# Side-chain requirements for a minibinder to MraZ

The site on the transcriptional regulator MraZ, from an unclassified Elusimicrobiota bacterium, poses a mixed chemical problem. Leucine, methionine and aromatic side chains lie among lysines, arginines and a glutamate, so a binder must cover nonpolar surface while accommodating nearby charges. The starting design is a 70-residue minibinder that meets this site with its first two helices.

Target sequence: MSETPNFVGAYFYALDAKNRLAIPSKIRFAIKNPREMVLSCGLEGCLNLYQSDSWKKIGDKLDSMALKDKSAHRAFKRMLFASASEVEFDDEGRILVPQALAAYADLKREAAIIGVGEKIEVWAKHRWAQYEKKQRGAFAKYASHLEI

Starting binder: MSELEERVDLFMNFMIKQAAEQGLDPETAKGVFKLFLLFFWGDFFSKEEIEKLAEKYAKEYKEFLEKEEQ

Predicted starting complex, target first:
């Protein structure tokens, strides 16, 4: 109940020259344990920022897979976890985005920070703009069918 | 290439780099990449499509390793 975060909102910040990205105070104040954050690849070309408890749930789901080849499963888990990074906020509320993850997400300067319930998404602004444009097109199409 | 295929490629190419850093045996790579595809996209592809994609990325992994040696 209170252990499950409910991140919301869209915020637009820039990475600095050292790849540090400020996380909005409204989002940071909803975090239960800010010293135990995990940054990982998102499937839509963004990054996901999790509390450790939320990241643990992903590991538990992975462990629950039916497995005939235990060696392949160990390698799969190792690779997924090694690709993620533990991060913590500095005194100014910033996280350091590792270079490999920044490259994956095409995070150069401008970022969109999106609260999505139990996780925070970090998008390159241009990728977020493309996503938003696509969603607005889908909404307009549905609205025309509703004759409003 | 479809938007779904682009997202799979982006993620799997990142995982190929991770596999190389960890020294994943290229002869077992297909099985590992199949698990990534099943875990993240099992609901979007048939079992046959998953097999073909896993083979594709295993081949790309071997090619990646050969280029890194040069």
């Amino acid at each position: 109940m209170s252990e499950t975060p409910n991140f919301v909102g869209a915020y637009f910040y820039a990475l600095d020259a050292k790849n540090r990205l400020a996380i909005p105070s409204k989002i940071r104040f909803a975090i239960k344990n800010p010293r135990e954050m995990v940054l990982s690849c998102g499937l839509e070309g963004c990054l996901n920022l999790y509390q450790s408890d939320s990241w643990k749930k992903i590991g538990d789901k992975l462990d629950s897979m039916a497995l005939k080849d235990k060696s392949a499963h160990r390698a799969f888990k190792r690779m997924l976890f090694a690709s993620a990074s533990e991060v913590e906020f500095d005194d100014e509320g910033r996280i350091l985005v590792p270079q490999a993850l920044a490259a994956y997400a095409d995070l150069k300067r401008e970022a969109a920070i999106i609260g999505v319930g139990e996780k925070i998404e970090v998008w390159a602004k241009h990728r977020w703009a493309q996503y938003e444009k696509k969603q607005r097109g889908a909404f307009a199409k549905y609205a025309s069918h509703l004759e409003i | 290439m479809s938007e779904l295929e682009e997202r799979v490629d982006l993620f799997m190419n990142f995982m190929i780099k991770q596999a190389a850093e960890q020294g994943l045996d290229p002869e077992t790579a297909k099985g590992v990449f199949k698990l990534f595809l099943l875990f993240f996209w099992g609901d979007f592809f048939s079992k046959e499509e998953i097999e073909k994609l896993a083979e594709k990325y295993a081949k790309e992994y071997k090619e990646f390793l050969e280029k890194e040696e040069q």

All structures and effects on binding are computed, and none has been tested by experiment. Each trial mutates the template, meaning the best binder so far, and is compared with it. Mutations are always in the binder, and target residues are identified as such.

Trial 1. L10R replaces a helix 1 leucine that rests on target Y104. Computed binding is essentially unchanged, and the template stays. R10 keeps the Y104 contact and reaches target R127, where repulsion between like charges may offset the added packing.

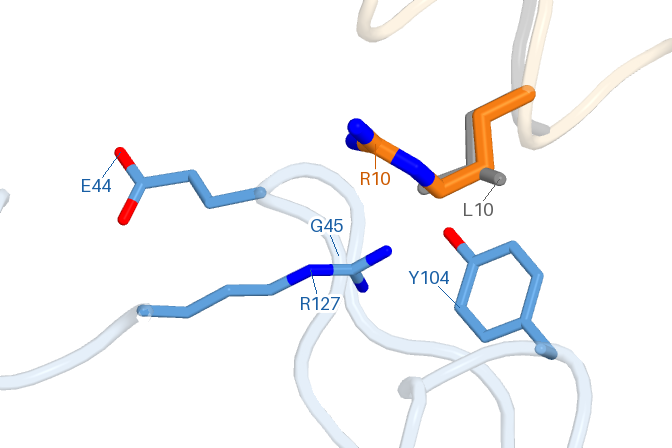
L10R beside target E44, G45, Y104 and R127, with the old side chain in gray, the new one in orange and target residues in blue. Here and below, any dashes link polar atoms that lie close in one sampled model; the text follows the consensus of the predictions, so the two can differ.

Trial 2. F40Y adds a hydroxyl to a helix 2 ring that lies against target L43 and L80. The predicted effect is strongly negative. Y40 touches the same two leucines, so the contacts alone do not explain the loss. One possibility is that the hydroxyl gives up water without finding a partner in these nonpolar surroundings.

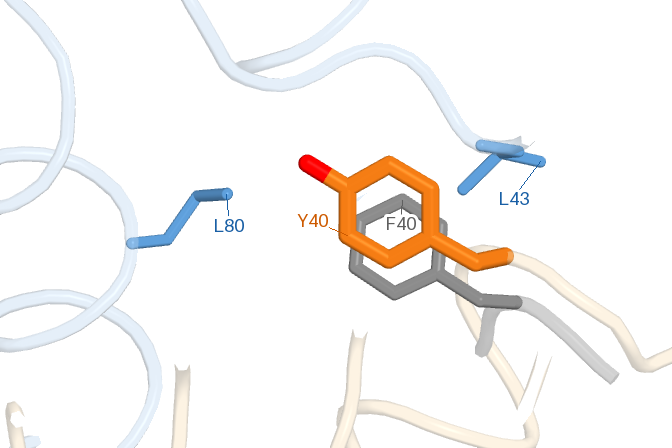
F40Y with target L43 and L80.

Trial 3. L10S, F36W and F39N are made together. L10 contacts target Y104, F36 contacts target F76, M79 and L80, and F39 contacts target K61, L62, M65 and F76. Computed binding goes down sharply, and the complex cannot be modeled reliably. Two hydrophobic side chains become small and polar while a third grows, and their effects cannot be separated.

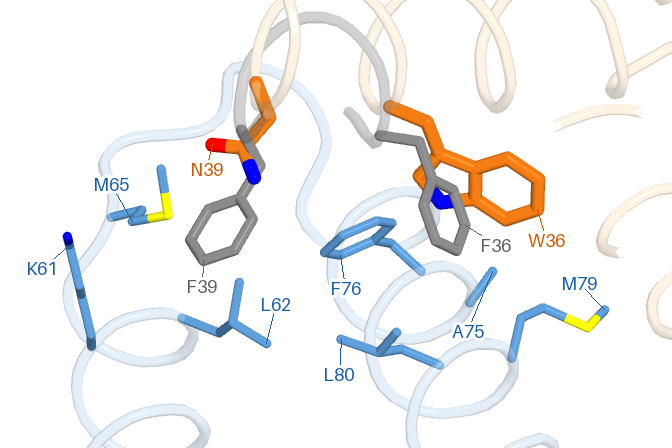
F39N and F36W among target K61, L62, M65, F76, M79 and L80.

Trial 4. Q22V alters a helix 1 glutamine lying along target R78 and M79. The predicted effect is negative. V22 only grazes those residues and target A82, probably because the short, branched side chain lacks the reach of glutamine.

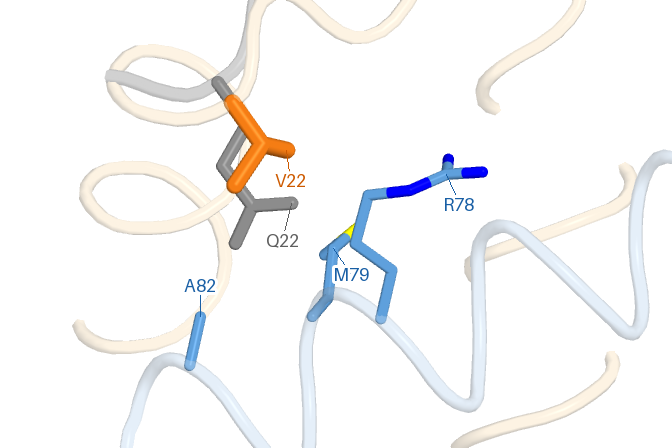
Q22V near target R78, M79 and A82.

Trial 5. L10G and A19S in helix 1 accompany L24I in the following loop. L10 meets target Y104, A19 meets target M79, and L24 brushes target A75 and M79. Computed binding goes far down, with no dependable placement of the binder. Glycine removes a side chain and tends to destabilize helices, while serine brings polarity next to a methionine. Either could contribute, but no mutation is isolated.

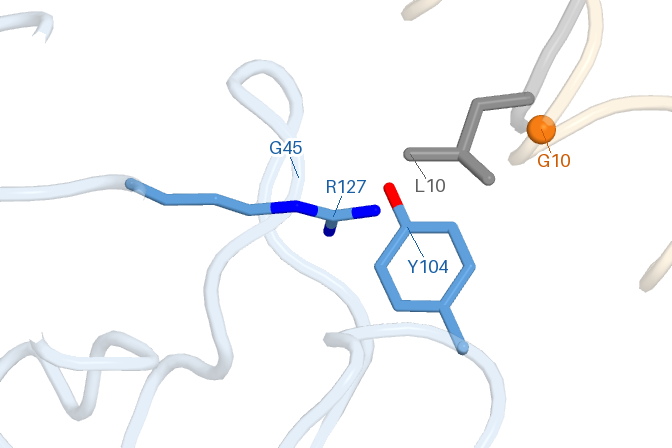
L10G with target G45, Y104 and R127.

Trial 6. F40I puts a branched aliphatic side chain in place of the ring touching target L43 and L80. The predicted effect is strongly negative, and the binding geometry becomes uncertain. Together with trial 2, this suggests that the position needs both the shape and the nonpolar character of phenylalanine.

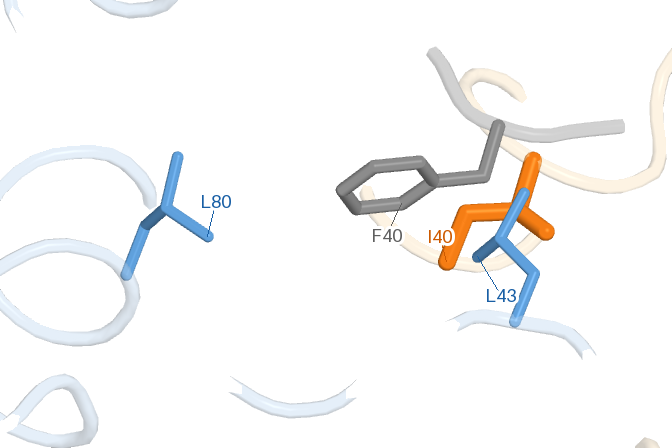
F40I beside target L43 and L80.

Trial 7. F11L, M15Q and Q22H all fall in helix 1. The original residues contact target C41 and L43, target S83, and target R78 and M79, respectively. Computed binding goes down steeply, and no trustworthy complex emerges. Losing an aromatic ring and a methionine plausibly depletes the nonpolar face of this helix, although the individual costs are unknown.

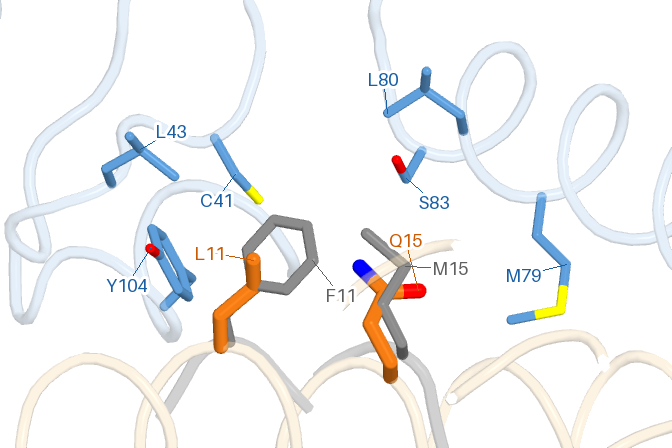
F11L and M15Q with target C41, L43, M79, L80, S83 and Y104.

Trial 8. L35I, F36Y and W41L change helix 2. L35 sits against target A72, H73 and F76, F36 against target F76, M79 and L80, and W41 against target L43. The predicted effect is strongly negative, leaving the binder's position unresolved. Altered branching, an added hydroxyl and a lost ring could each disturb the fit.

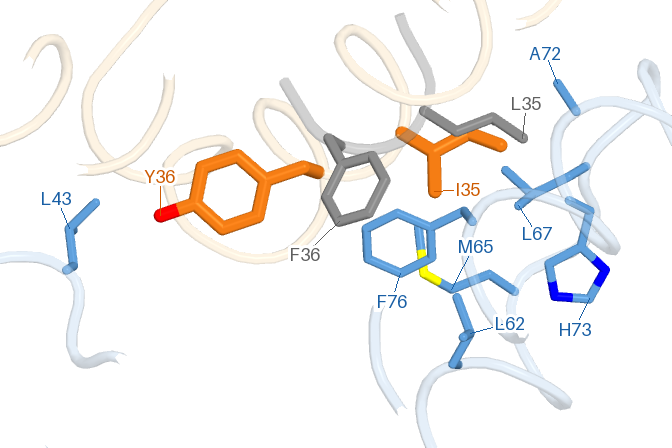
L35I and F36Y with target L43, L62, M65, L67, A72, H73 and F76.

Trial 9. F36W alone enlarges the ring that contacts target F76, M79 and L80. Computed binding goes down by a large margin. W36 still touches F76 and M79 and forms a hydrogen bond to the F76 backbone, but it loses L80. Binder A19 also loses target M79, while Q22 gains target A82. The larger ring appears to shift the packing at a cost that the hydrogen bond does not repay.

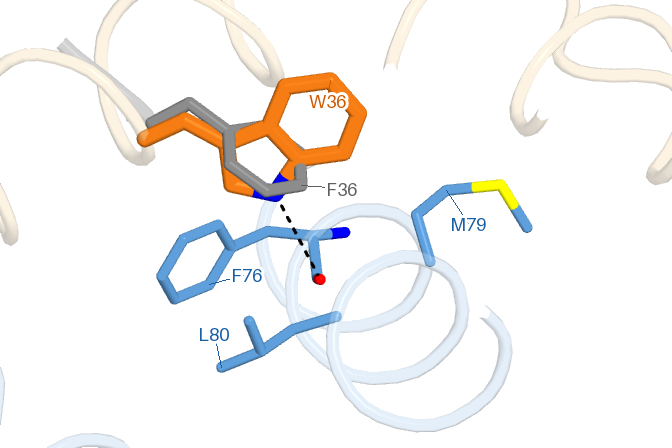
F36W against target F76, M79 and L80.

Trial 10. F39M substitutes a flexible chain for the ring spanning target K61, L62, M65 and F76. The predicted effect is strongly negative. M39 retains only L62 and F76, and binder F40 loses target L80, although M15 gains target M79. A broad, rigid ring seems necessary to cover this patch.

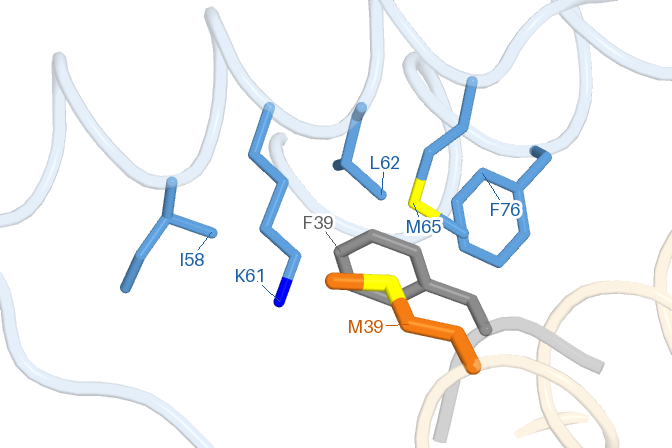
F39M with target I58, K61, L62, M65 and F76.

Trial 11. R7N, F14M and T28F are combined. R7 touches target E44, F14 touches target C41, A100 and Y104, and T28 in helix 2 has no consistent target contact. Computed binding goes up, and this design becomes the template. N7 and M14 keep their predecessors' partners, while F28 adds packing on target S71 and A72. Binder Q18 gains target A82, and L10 loosens from target Y104. The extra surface covered by F28 is a plausible cause, but the trial does not isolate it.

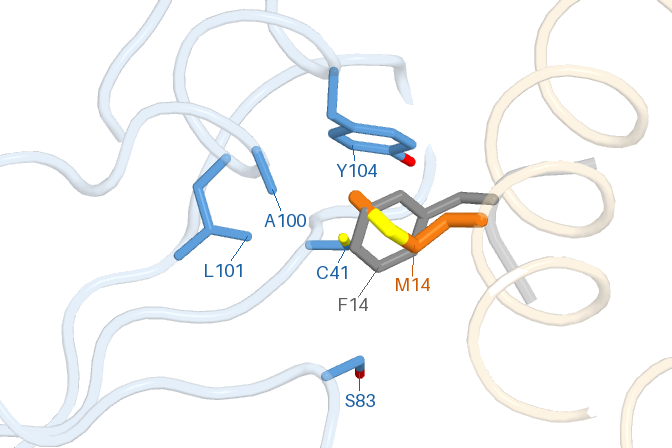
F14M with target C41, S83, A100, L101 and Y104.

Trial 12. L10R is made in the new template, where L10 only skims target G45, Y104 and R127. The predicted effect is positive, and the mutation is carried forward. R10 packs against Y104 and R127 despite the like charge of the latter. Binder E3 gains packing on target K134, while M14 loses target A100. The contrast with trial 1 may arise because arginine now restores a weakened contact, whereas it previously replaced an intact one.

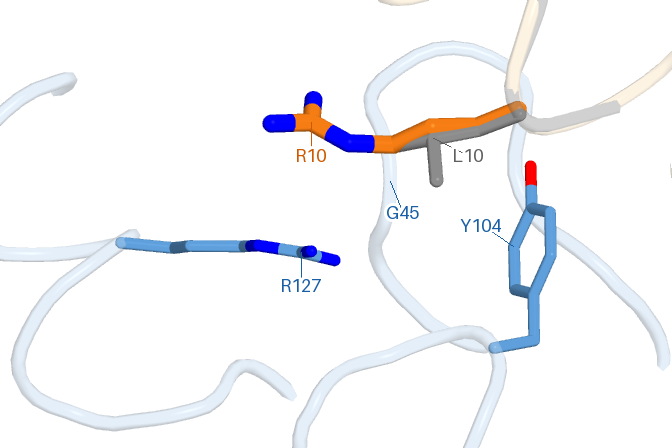
L10R with target G45, Y104 and R127.

Trial 13. W41Y changes the helix 2 tryptophan resting on target L43. Computed binding goes down, so W41 stays. Y41 keeps that contact and forms a hydrogen bond to the L43 backbone. Binder M14 regains target A100, and Q22 forms a hydrogen bond to the backbone of target R78. These additions leave the loss unexplained, although desolvating the hydroxyl may carry a cost.

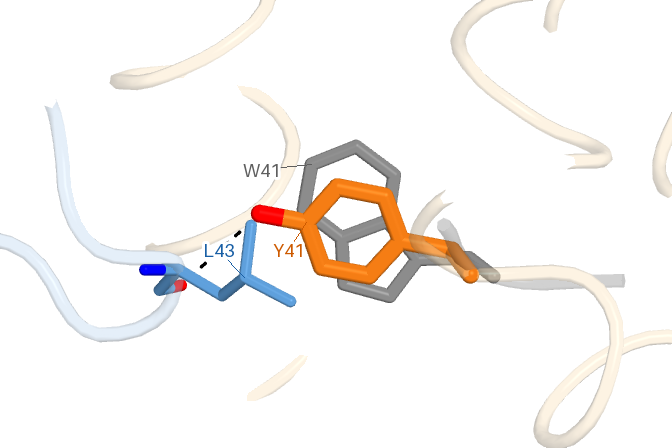
W41Y beside target L43.

Trial 14. M14F, Q22H and G31K are introduced together. M14 contacts target C41 and Y104, Q22 contacts target R78 and M79, and G31 in helix 2 has no regular partner. The predicted effect is neutral, and the template is kept. F14 adds target A100 and L101, and K31 forms a salt bridge with target D69. However, H22 touches only target A82, binder Q18 and V32 lose contacts, and E3 approaches the like-charged target E44. The gains and losses may cancel.

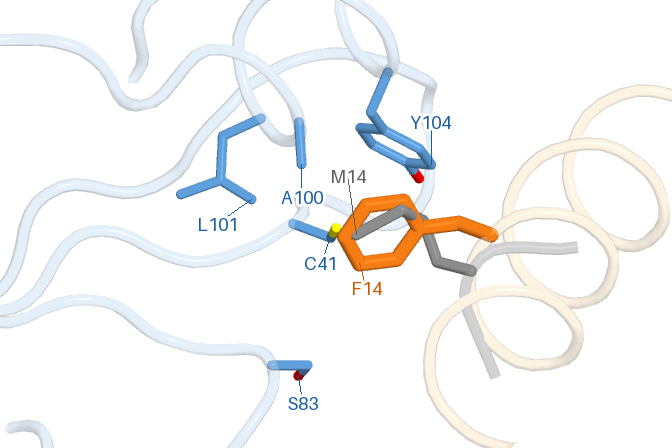
M14F with target C41, S83, A100, L101 and Y104.

Trial 15. M14F is combined with M15N and S46T. M14 touches target C41 and Y104, M15 now lies on target M79, and the loop residue S46 makes no lasting target contact. The predicted effect is negative. F14 adds target S83, A100 and L101, but N15 scarcely reaches M79, and T46 remains off the interface. Weaker packing around M79 is a likely cause, though M15N is not tested alone.

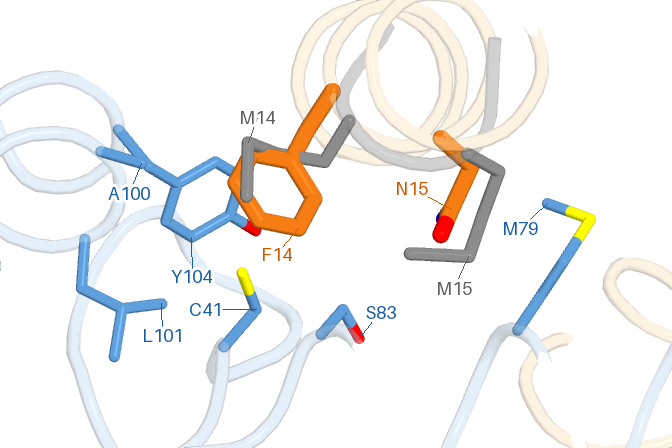
M14F and M15N with target C41, M79, S83, A100, L101 and Y104.

Trial 16. M14F alone restores the starting residue at the position facing target C41 and Y104. Computed binding holds level, and M14 stays. F14 adds target A100 and L101, while binder Q18 loses target M79 and A82, and Q22 loses target R78. The ring apparently trades contacts in one area for those in another, which suggests that F14M was not the main source of the gain in trial 11.

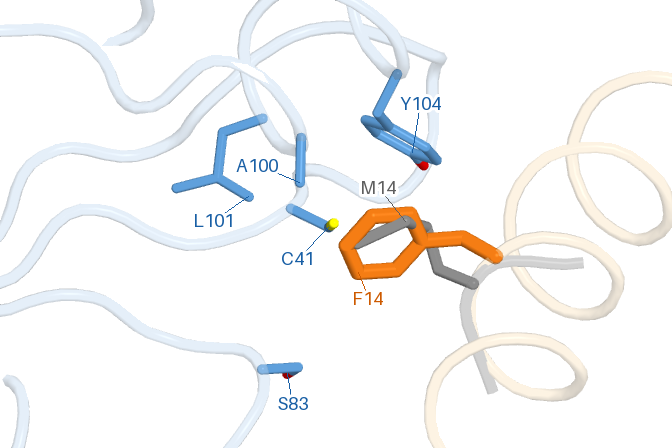
M14F alone, with target C41, S83, A100, L101 and Y104.

Trial 17. K52E reverses the charge of a helix 3 residue with no persistent target contact. The predicted effect is negligible, and the mutation is not kept. E52 also stays clear of the target, which probably accounts for the result.

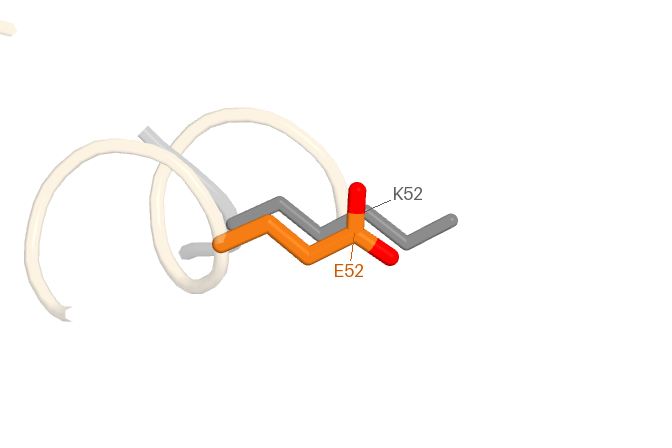
K52E, with no target residue close enough to be drawn.

Trial 18. M14F and G31K are joined by W41F. M14 meets target C41 and Y104, G31 lacks a steady partner, and W41 meets target L43. Computed binding stays about the same, so the template stands. F14 again adds target A100 and L101 as Q18 and Q22 lose contacts, K31 pairs with target D69, and F41 keeps L43. Phenylalanine seems acceptable at position 41 in this combination, hinting that the hydroxyl mattered more than ring size in trial 13.

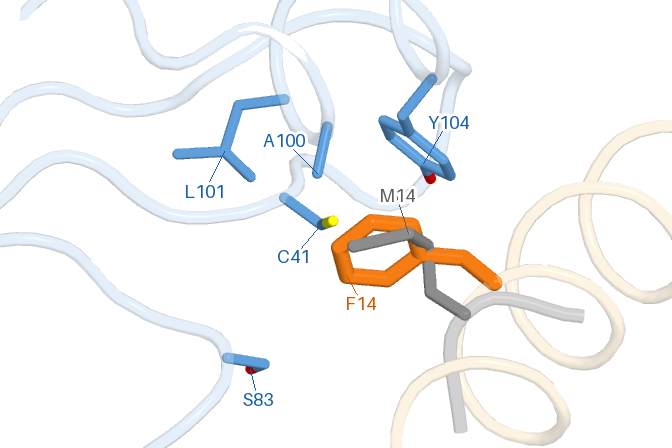
M14F among target C41, S83, A100, L101 and Y104.

The best design is the template from trial 12, carrying R7N, L10R, F14M and T28F. Its predicted binding exceeds that of the starting design, and its interface is modeled with confidence.

Final binder: MSELEENVDRFMNMMIKQAAEQGLDPEFAKGVFKLFLLFFWGDFFSKEEIEKLAEKYAKEYKEFLEKEEQ

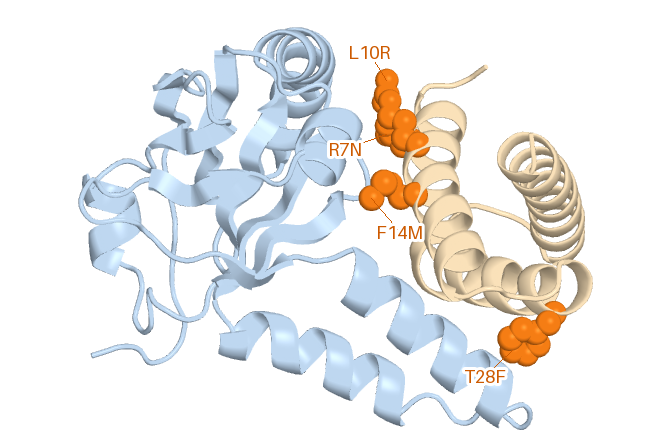
The final complex, with the target in pale blue, the binder in pale orange and the side chains that differ from the start as orange spheres.

Against this target, the predictions favor phenylalanine at binder positions 36, 39 and 40, covering the hydrophobic surface formed by target L43, L62, M65, F76, M79 and L80. Every single substitution tried at these positions is strongly unfavorable. Binder V32 and L35 adjoin this cluster, F28 extends it toward target S71, A72 and A75, and position 41 appears to suit an aromatic ring without a hydroxyl.

On helix 1, the favored design retains F11 against target C41 and L43, with M15 and Q22 long enough to reach target M79. Position 14 accepts methionine or phenylalanine, and arginine at position 10 helps where leucine has loosened from target Y104. The predictions argue against resizing the three central rings, adding polar groups among them, or shortening the side chains around target M79. New hydrogen bonds and salt bridges bring no net predicted gain in the designs that form them, so close nonpolar packing takes priority.